Student: The target is a thioesterase domain-containing protein from core chlorophytes, possibly just one domain of it. Its site consists mostly of strands and loops, with arginines among hydrophobic residues. The binder is an antibody Fv.

Target sequence: MASLFPAIIGSRFPGTVYASQTLRFRAPALVGQAVTATVTVQRVSGRRVTFATSVVAAGSGQVLVDGEALALLPRE

Starting binder: VH: QVQLVQSGAEVKKPGASVKVSCKASGYTSELSSFGWFRQAPGQGLEWIGDIIPDYGAINYNEIFKGKATMTADTSTNTAYMELSSLRSEDTAVYYCSRSGIRGPYSYWGQGTLVTVSS VL: DIQMTQRPDSLSASVGDRVTMSCKSSQSLYDPLSEDNELTWYQQKPGQPPKLLIYWGSKRHSGVPDRFSGSGSGTDFTFTISSLQPEDIATYYCQNTWEFPYTFGQGTKVEIK

In silico complex, binder last:
């Protein structure tokens, strides 16, 4: 599930380096369970972008995983 | 080119509130922020906070929480800062600024003088 | 909060002189991941907004004359005007752009003798 975040970030912000990720596992996920991964910009400082990241169960909206991602924008 | 035009000077009595606007022309990026700054007469600069309009991300300097409220309207490319419960020590020039891509605060408004007096 | 201390508070120099001033932060502003220092320098003339001169400790903003430069790393930064011009009369501020709140130094006022 956490591998969804680099894919979302890389698609939205091409050329960005996925630098770090924190994860908190809030609840178990069932095999085959539909989920929604969300990435939200929280802070930009120079080349650093901090994202709030979460995975929720599609039906219930229960948070399964949350955390923060750090990415670096490309140099020009 | 990006230009920032702020609303005009305001004179307020203690206890009132004021809302300063900052209209940007030109485009930067979805990651660009509006920053707000205070400079009291004869003093240095203070960072109040910033807002990333496209994501609604807001960060306040702790000393301005409860005093300042920042909002933005992406449809008009305009940022707002409201100061509440004004006191005489809130008298200052207030600046808005906009970050460039990967850059610091590159674009600055002309400043808005807010005077708080009885 | 990261405290920013500028030295001197003011200085007076002749046209053509090399002028230096310092900015010291209470915590390192170096980002080992990007290899940038998150330290910014501004010029402010009376009645005007600040003007960006230097960012990332040493990167000159577009359109800024070559006589302006920044150097240093970590907690110790220097801003230099290689040959002072009459139009350089202003107050110069450093700013922490590493961590909230993005604090400023108190400024260094530059005057012509």
């Amino acid at each position: 599930m956490a591998s969804l975040f680099p894919a979302i970030i890389g698609s939205r912000f091409p050329g960005t380096v996925y630098a770090s990720q924190t994860l908190r596992f809030r609840a178990p996920a069932l095999v085959g369970q539909a989920v929604t991964a969300t990435v939200t910009v929280q802070r930009v400082s120079g080349r650093r972008v901090t994202f709030a990241t979460s995975v929720v169960a599609a039906g219930s909206g229960q948070v399964l995983v949350d955390g923060e991602a750090l990415a670096l924008l490309p140099r020009e | 080119q990006v230009q920032l035009v702020q609303s005009g000077a305001e004179v307020k009595k203690p206890g009132a509130s004021v809302k300063v606007s900052c209209k940007a022309s030109g485009y930067t990026s979805e990651l660009s922020s509006f920053g707000w700054f205070r400079q009291a007469p004869g003093q240095g600069l203070e960072w109040i906070g910033d807002i990333i309009p496209d994501y609604g991300a807001i960060n306040y300097n702790e000393i301005f929480k409860g005093k300042a409220t920042m909002t933005a309207d992406t449809s008009t490319n305009t940022a707002y800062m409201e100061l509440s419960s004004l006191r005489s020590e809130d008298t200052a020039v207030y600046y808005c600024s906009r970050s460039g891509i990967r850059g610091p605060y590159s674009y600055w408004g002309q400043g808005t003088l807010v005077t708080v007096s009885s | 909060d990261i405290q920013m201390t500028q030295r001197p508070d003011s200085l007076s120099a002749s046209v053509g002189d090399r002028v230096t001033m310092s900015c010291k932060s209470s915590q390192s502003l170096y980002d080992p991941l990007s290899e940038d220092n998150e330290l910014t320098w501004y010029q402010q003339k009376p009645g005007q907004p600040p003007k960006l001169l230097i960012y990332w400790g040493s990167k000159r903003h577009s359109g800024v004359p070559d006589r302006f430069s920044g150097s240093g790393s970590g907690t110790d930064f220097t801003f230099t005007i290689s040959s002072l011009q009459p139009e350089d009369i202003a107050t110069y501020y450093c700013q922490n752009t590493w961590e909230f709140p993005y604090t400023f130094g108190q400024g260094t006022k530059v005057e012509i003798k």

Tutor: Every structure here, and every gain, loss or tie, is a computational estimate rather than a measurement. H: and L: mark the binder's heavy and light chains, each numbered sequentially, while target residues have no prefix. Each mutant is built on and compared with the best design so far, the template.

Student: How does the L:T97Y substitution in CDR-L3 alter the interaction?

Tutor: The predicted interaction is essentially unaltered, so the template stays. The backbone hydrogen bond to S45 survives the change of side chain, and tyrosine adds contact with G46 without clear benefit.

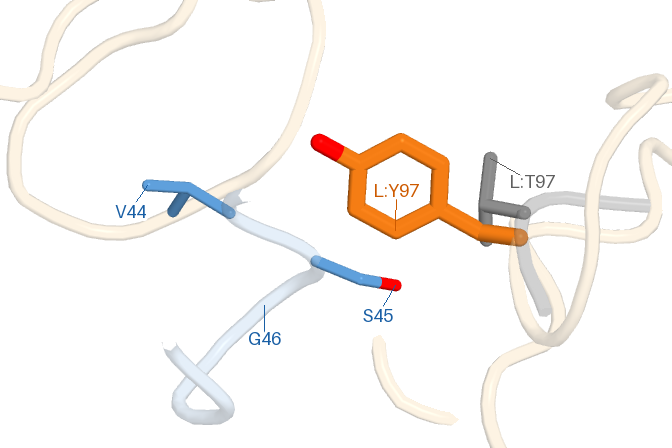
L:T97Y beside V44, S45 and G46, with the old side chain gray, the new one orange and target residues blue. Only one of the repeated predictions is pictured each time, with dashes for its possible hydrogen bonds; the text counts only contacts that most of the models share.

Student: How do you rate H:L31E, H:A57Y and L:D36F together?

Tutor: Most likely very harmful, and no reliable pose emerges. In the template, H:L31 of CDR-H1 nestles among F13, V41, V44 and L73, H:A57 touches Q42, and L:D36 forms a salt bridge with R75. Burying a charge, crowding Q42 or losing that bridge could each be responsible.

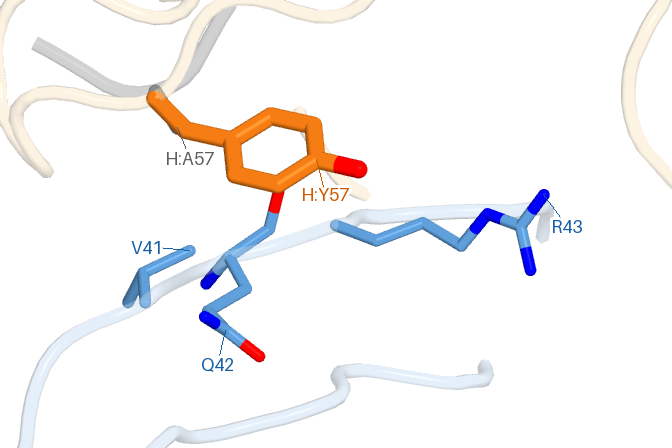
H:A57Y laid onto the template's pose, near V41, Q42 and R43.

Student: Do H:R102G, L:P32I and L:D36E weaken or strengthen the grip?

Tutor: Neither, the modelled grip is much the same. Glycine in CDR-H3 gives up arginine's contacts with L73, P74 and E76, while L:W98 gains a backbone hydrogen bond to R48. L:E36 preserves the R75 salt bridge, and L:I32, like the proline, makes no lasting contact.

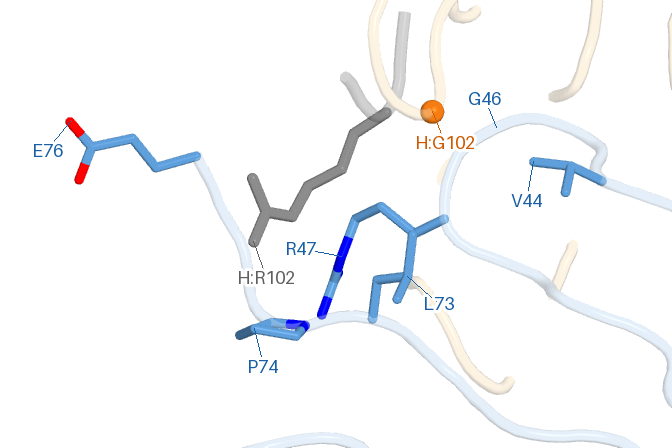
H:R102G with G46, R47, L73, P74 and E76.

Student: Does H:R102P improve complementarity?

Tutor: Yes, predicted binding improves, and this becomes the template. Proline rests against L73 and R75, giving up contact with E76 and the hydrogen bond to P74's backbone. Its ring restricts the backbone, so it may hold CDR-H3 in a suitable shape.

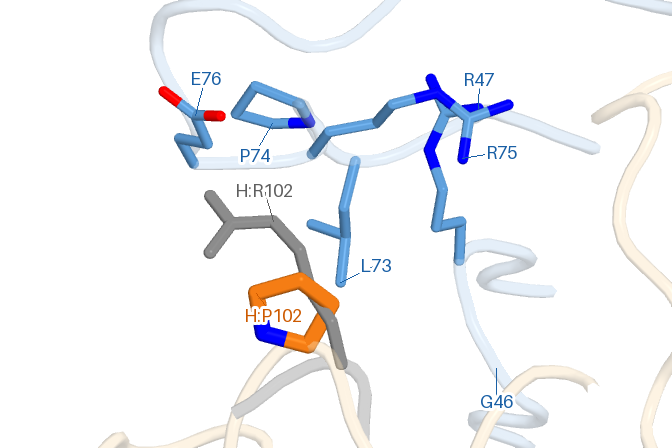
H:R102P with L73, P74, R75 and E76.

Student: What do H:L31T, H:P102Q and L:F100D do to the interaction?

Tutor: The computed interaction is greatly diminished. Threonine keeps F13 and V44 but loses V41, V49 and L73, and glutamine loses proline's contacts. L:D100 in CDR-L3 trades packing against R43 for a salt bridge. Lost hydrophobic contact is a plausible cause, though no single substitution can be blamed.

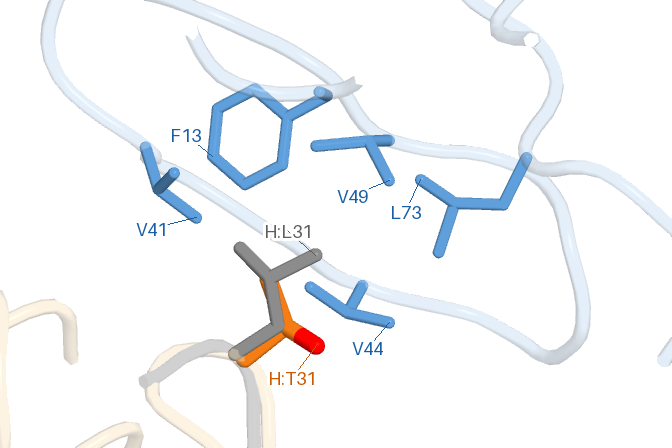
H:L31T among F13, V41, V44, V49 and L73.

Student: Rate L:D31H, in CDR-L1.

Tutor: Neutral, most likely. Histidine still lies against R48 but loses the salt bridge. Other contacts shift both ways: H:N59 gains a hydrogen bond to Q42's backbone, while L:L33 leaves R48 and L70.

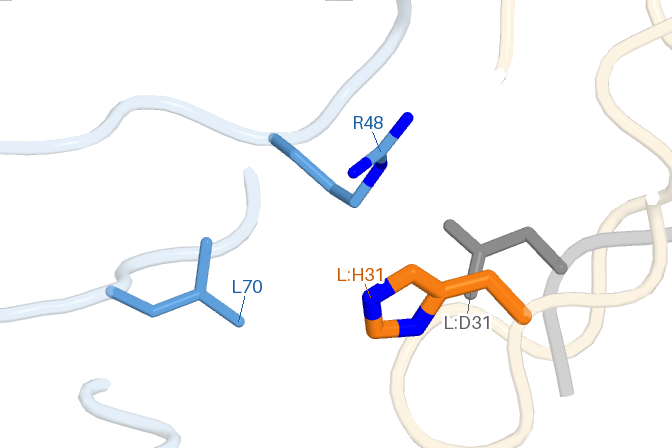
L:D31H beside R48 and L70.

Student: Does L:D31F loosen or tighten the grip?

Tutor: Neither, the expected grip hardly changes. Phenylalanine also loses the salt bridge, but covers R48, L70 and L72 as L:L33 withdraws from R48 and L70. Both substitutions suggest that this position's charge is dispensable.

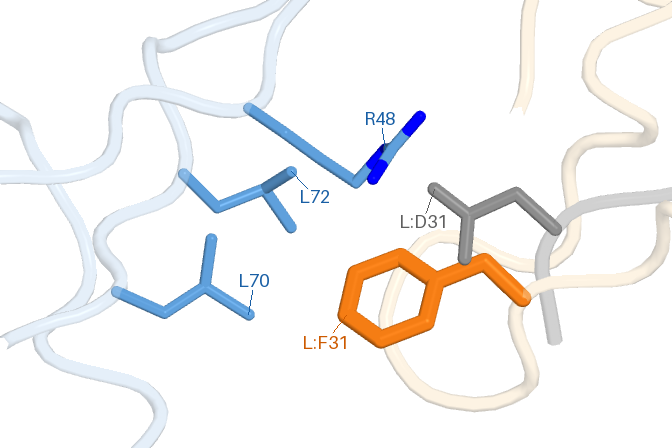
L:D31F beside R48, L70 and L72.

Student: Do H:L31A, L:S34L and L:F100R improve the fit?

Tutor: No, predicted binding worsens sharply, with no dependable pose to inspect. Alanine may underfill the hydrophobic patch around V44, and arginine puts a positive charge where phenylalanine meets R43. Leucine might also disturb CDR-L1, where the backbone of L:S34 bonds to R75.

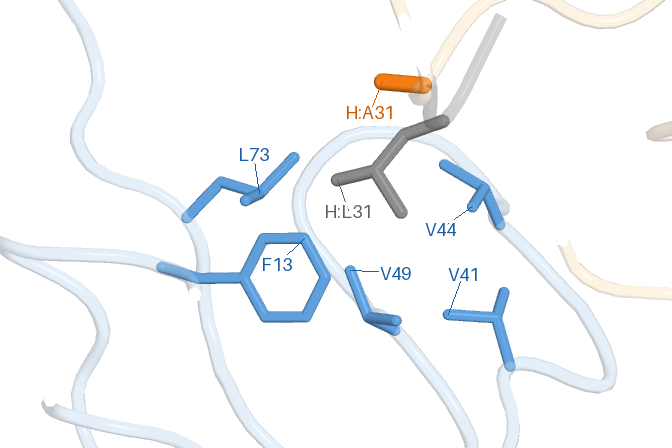
H:L31A laid onto the template's pose, among F13, V41, V44, V49 and L73.

Student: How does L:W98L change the interaction?

Tutor: It leaves the modelled interaction about the same. This CDR-L3 position loses its packing against R48 and its backbone hydrogen bond to R43, and leucine only grazes S45. L:S34 picks up L72, but the contacts don't fully explain the tolerance.

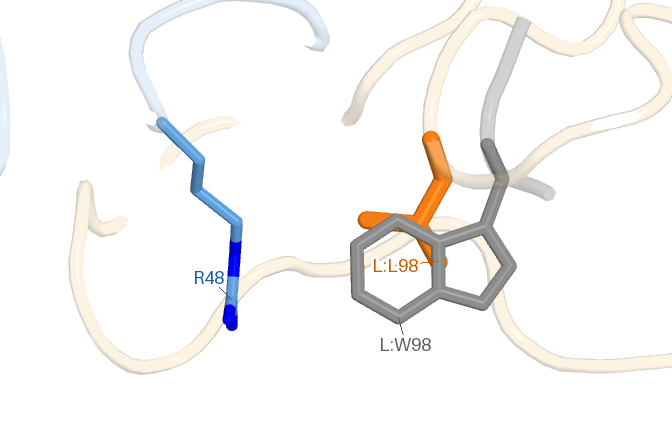
L:W98L beside R48.

Student: What is your rating of L:S34Q, L:E35A and L:E38T, all in CDR-L1?

Tutor: Probably neutral. Glutamine replaces the backbone bond to R75 with hydrogen bonds to the backbones of S45 and R47, and leans on R48 and L72. The other two positions have little target contact either way. Losses elsewhere, including the L:D36 salt bridge to R75, may cancel the gains.

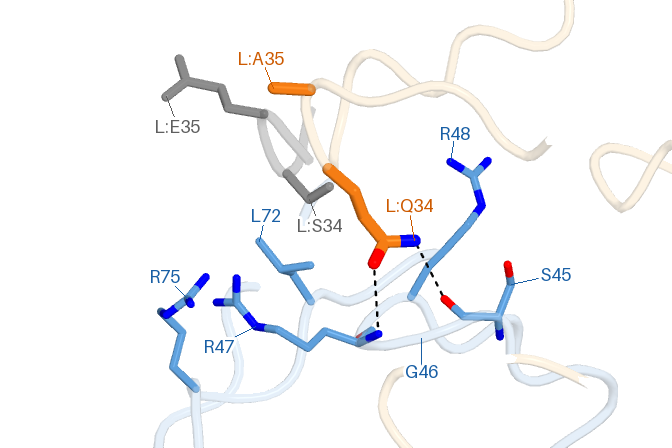
L:S34Q and L:E35A with S45, R47, R48, L72 and R75.

Student: Is the grip weaker or stronger with H:Y55L, H:G103A and L:Y102F?

Tutor: Weaker, by the prediction. Leucine in CDR-H2 keeps V41 but loses T40, and alanine loses glycine's faint touch on G46. Phenylalanine lacks tyrosine's hydroxyl, and the hydrogen bond to S45 disappears. H:L31 also slips off V41, so the cost may be shared.

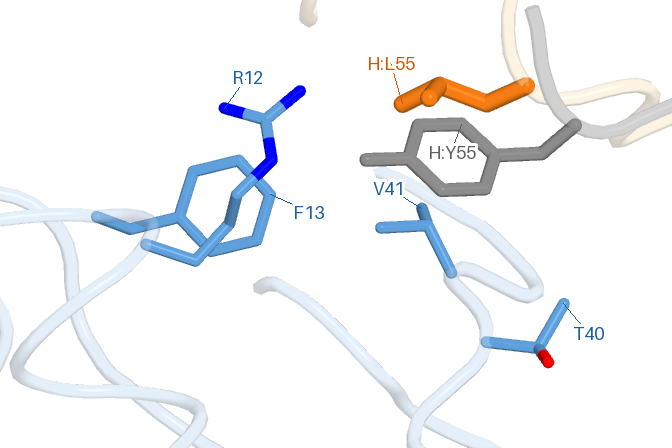
H:Y55L with R12, F13, T40 and V41.

Student: Does L:F100I make the surfaces more complementary?

Tutor: No, computed binding is about unchanged. Isoleucine scarcely reaches R43, where phenylalanine lies against it, and L:W98 loses its backbone bond to that arginine. The aromatic ring therefore seems inessential.

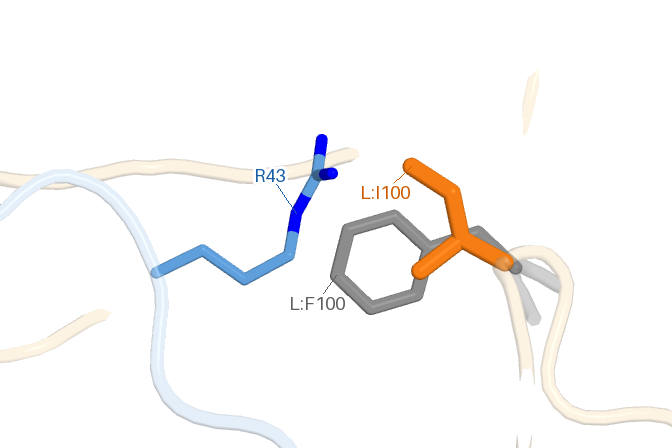
L:F100I beside R43.

Student: How do H:A57Q, L:L33M and L:S34M affect the interaction?

Tutor: The predicted interaction is severely diminished, and the pose is too uncertain to read. In the template, H:A57 meets Q42, L:L33 touches A19, R48, L70 and L72, and L:S34 bonds to R75 through its backbone. Longer, flexible side chains may fit these places poorly.

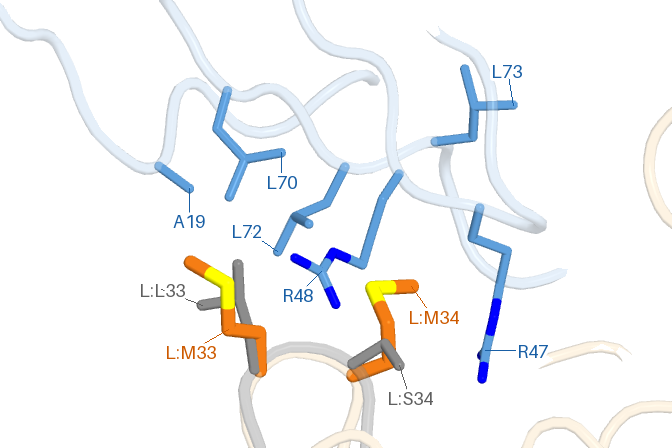
L:L33M and L:S34M with A19, R48, L70 and L72.

Student: Rate L:W56Y, in CDR-L2.

Tutor: Most likely neutral, so the template still carries only H:R102P. Tyrosine sits against G46, whereas tryptophan sits against R47. A smaller aromatic ring appears to serve about equally well.

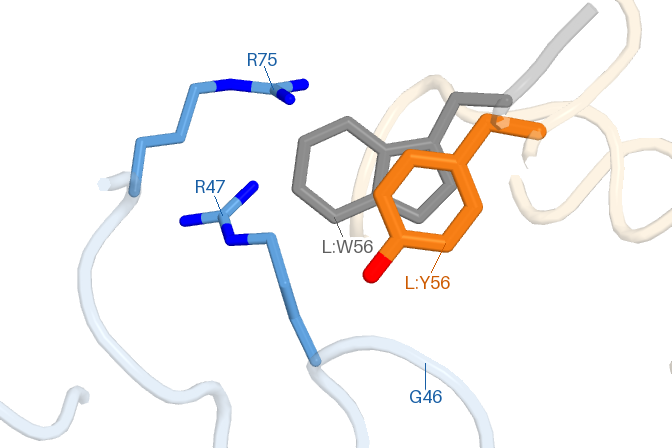
L:W56Y with G46, R47 and R75.

Student: Do L:D31H, L:S34T and L:T97Y together weaken or strengthen the grip?

Tutor: They strengthen the predicted grip, and all three enter the template. Histidine keeps contact with R48 without the salt bridge. Threonine retains the backbone bond to R75, adds one to R47, and touches R48 and L72. Tyrosine turns a faint contact into packing against S45 and G46, with a backbone bond to R48. H:P102 also gains a backbone bond to R47, although L:L33 loses much of its packing.

L:D31H and L:T97Y are each neutral alone on earlier templates, so the gain may come from L:S34T or from the combination.

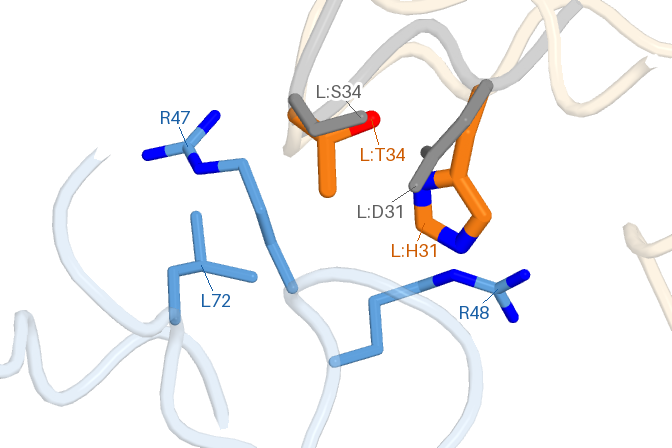
L:S34T and L:D31H with R47, R48 and L72.

Student: Do H:P102E, L:H31F and L:K59T improve complementarity?

Tutor: No, modelled binding becomes far worse. Glutamate loses proline's contacts with R47, L73 and E76, threonine loses lysine's salt bridge to E76, and L:T34 loses its backbone bonds. Phenylalanine adds L70 and L72 to the R48 contact and is tolerated in an earlier mutant, which makes the other two substitutions likelier causes.

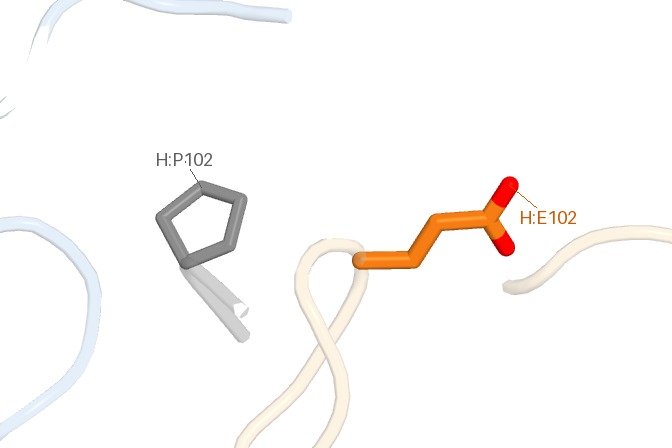
H:P102E with the template laid onto the mutant's pose and no target residue near enough to draw.

Student: How do H:S33P, H:I101L and L:K59R alter the interaction?

Tutor: The computed interaction is enhanced, and this becomes the template. Leucine in CDR-H3 settles against V44, G46 and L73, where isoleucine only brushes V44 and L73. H:P33 just reaches V44, and L:R59 gives up the E76 salt bridge. Leucine's different branching may suit this hydrophobic surface, although its effect isn't isolated, and H:L31 and H:P102 both lose L73.

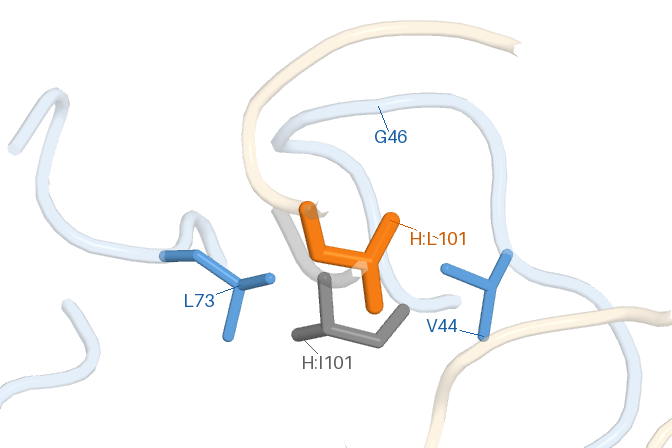
H:I101L with V44, G46 and L73.

Student: How do you rate H:Y55V, L:W56E and L:Y97L?

Tutor: Harmful, most likely. Valine keeps V41 but loses F13 and the hydrogen bond to R12. Glutamate exchanges tryptophan's packing against R47 and R75 for a salt bridge to R75. Leucine makes backbone bonds to S45 and R48 but lacks tyrosine's packing and its bond to G46. Removing three broad rings plausibly costs more than the charge pair returns.

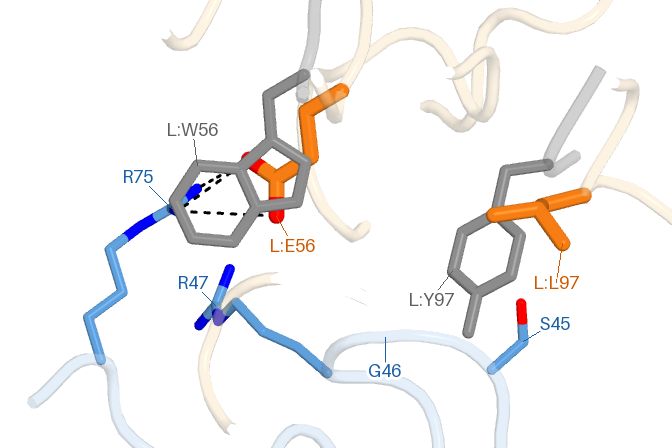
L:Y97L and L:W56E with S45, G46, R47 and R75.

Student: Which design comes out best overall?

Tutor: The one carrying H:S33P, H:I101L, H:R102P, L:D31H, L:S34T, L:K59R and L:T97Y. It is predicted to be far better than the start, with moderate confidence in its modelled interface.

Its sequence: VH: QVQLVQSGAEVKKPGASVKVSCKASGYTSELSPFGWFRQAPGQGLEWIGDIIPDYGAINYNEIFKGKATMTADTSTNTAYMELSSLRSEDTAVYYCSRSGLPGPYSYWGQGTLVTVSS VL: DIQMTQRPDSLSASVGDRVTMSCKSSQSLYHPLTEDNELTWYQQKPGQPPKLLIYWGSRRHSGVPDRFSGSGSGTDFTFTISSLQPEDIATYYCQNYWEFPYTFGQGTKVEIK

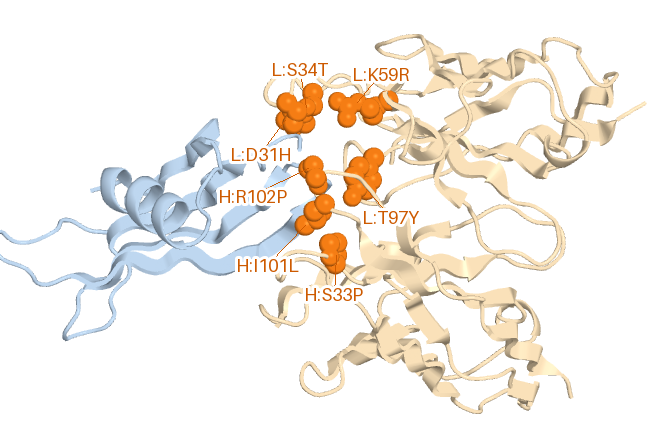
The whole final complex, with the target pale blue, the binder pale orange and side chains that differ from the start as orange spheres.

Student: What does this target want from a binder?

Tutor: The predictions favor hydrophobic cover for F13, V41, V44, V49 and L73, supplied by H:L31 and H:L101, with H:P102 against R47, P74 and R75. That proline is the only substitution that helps as a single change. Around them, they favor rings that can also hydrogen bond, with H:Y55 reaching R12, L:Y97 reaching G46 and L:Y102 reaching S45. A compact L:T34 suits R48 and L72, and the aromatic L:W56 lies against R47 and R75.

Acidic residues meet the arginines in the best model: H:E30 pairs with R12, L:D36 with R47 and R75, and L:E38 with R48. Yet a new salt bridge does not ensure a better design, and positions L:31, L:98 and L:100 tolerate some variety.

The predictions disfavor mutants with a small or polar residue at H:31, glutamine or glutamate at H:102, a bulkier residue at H:57, or no ring at H:55. Each of those cautions is an inference from substitutions made in groups.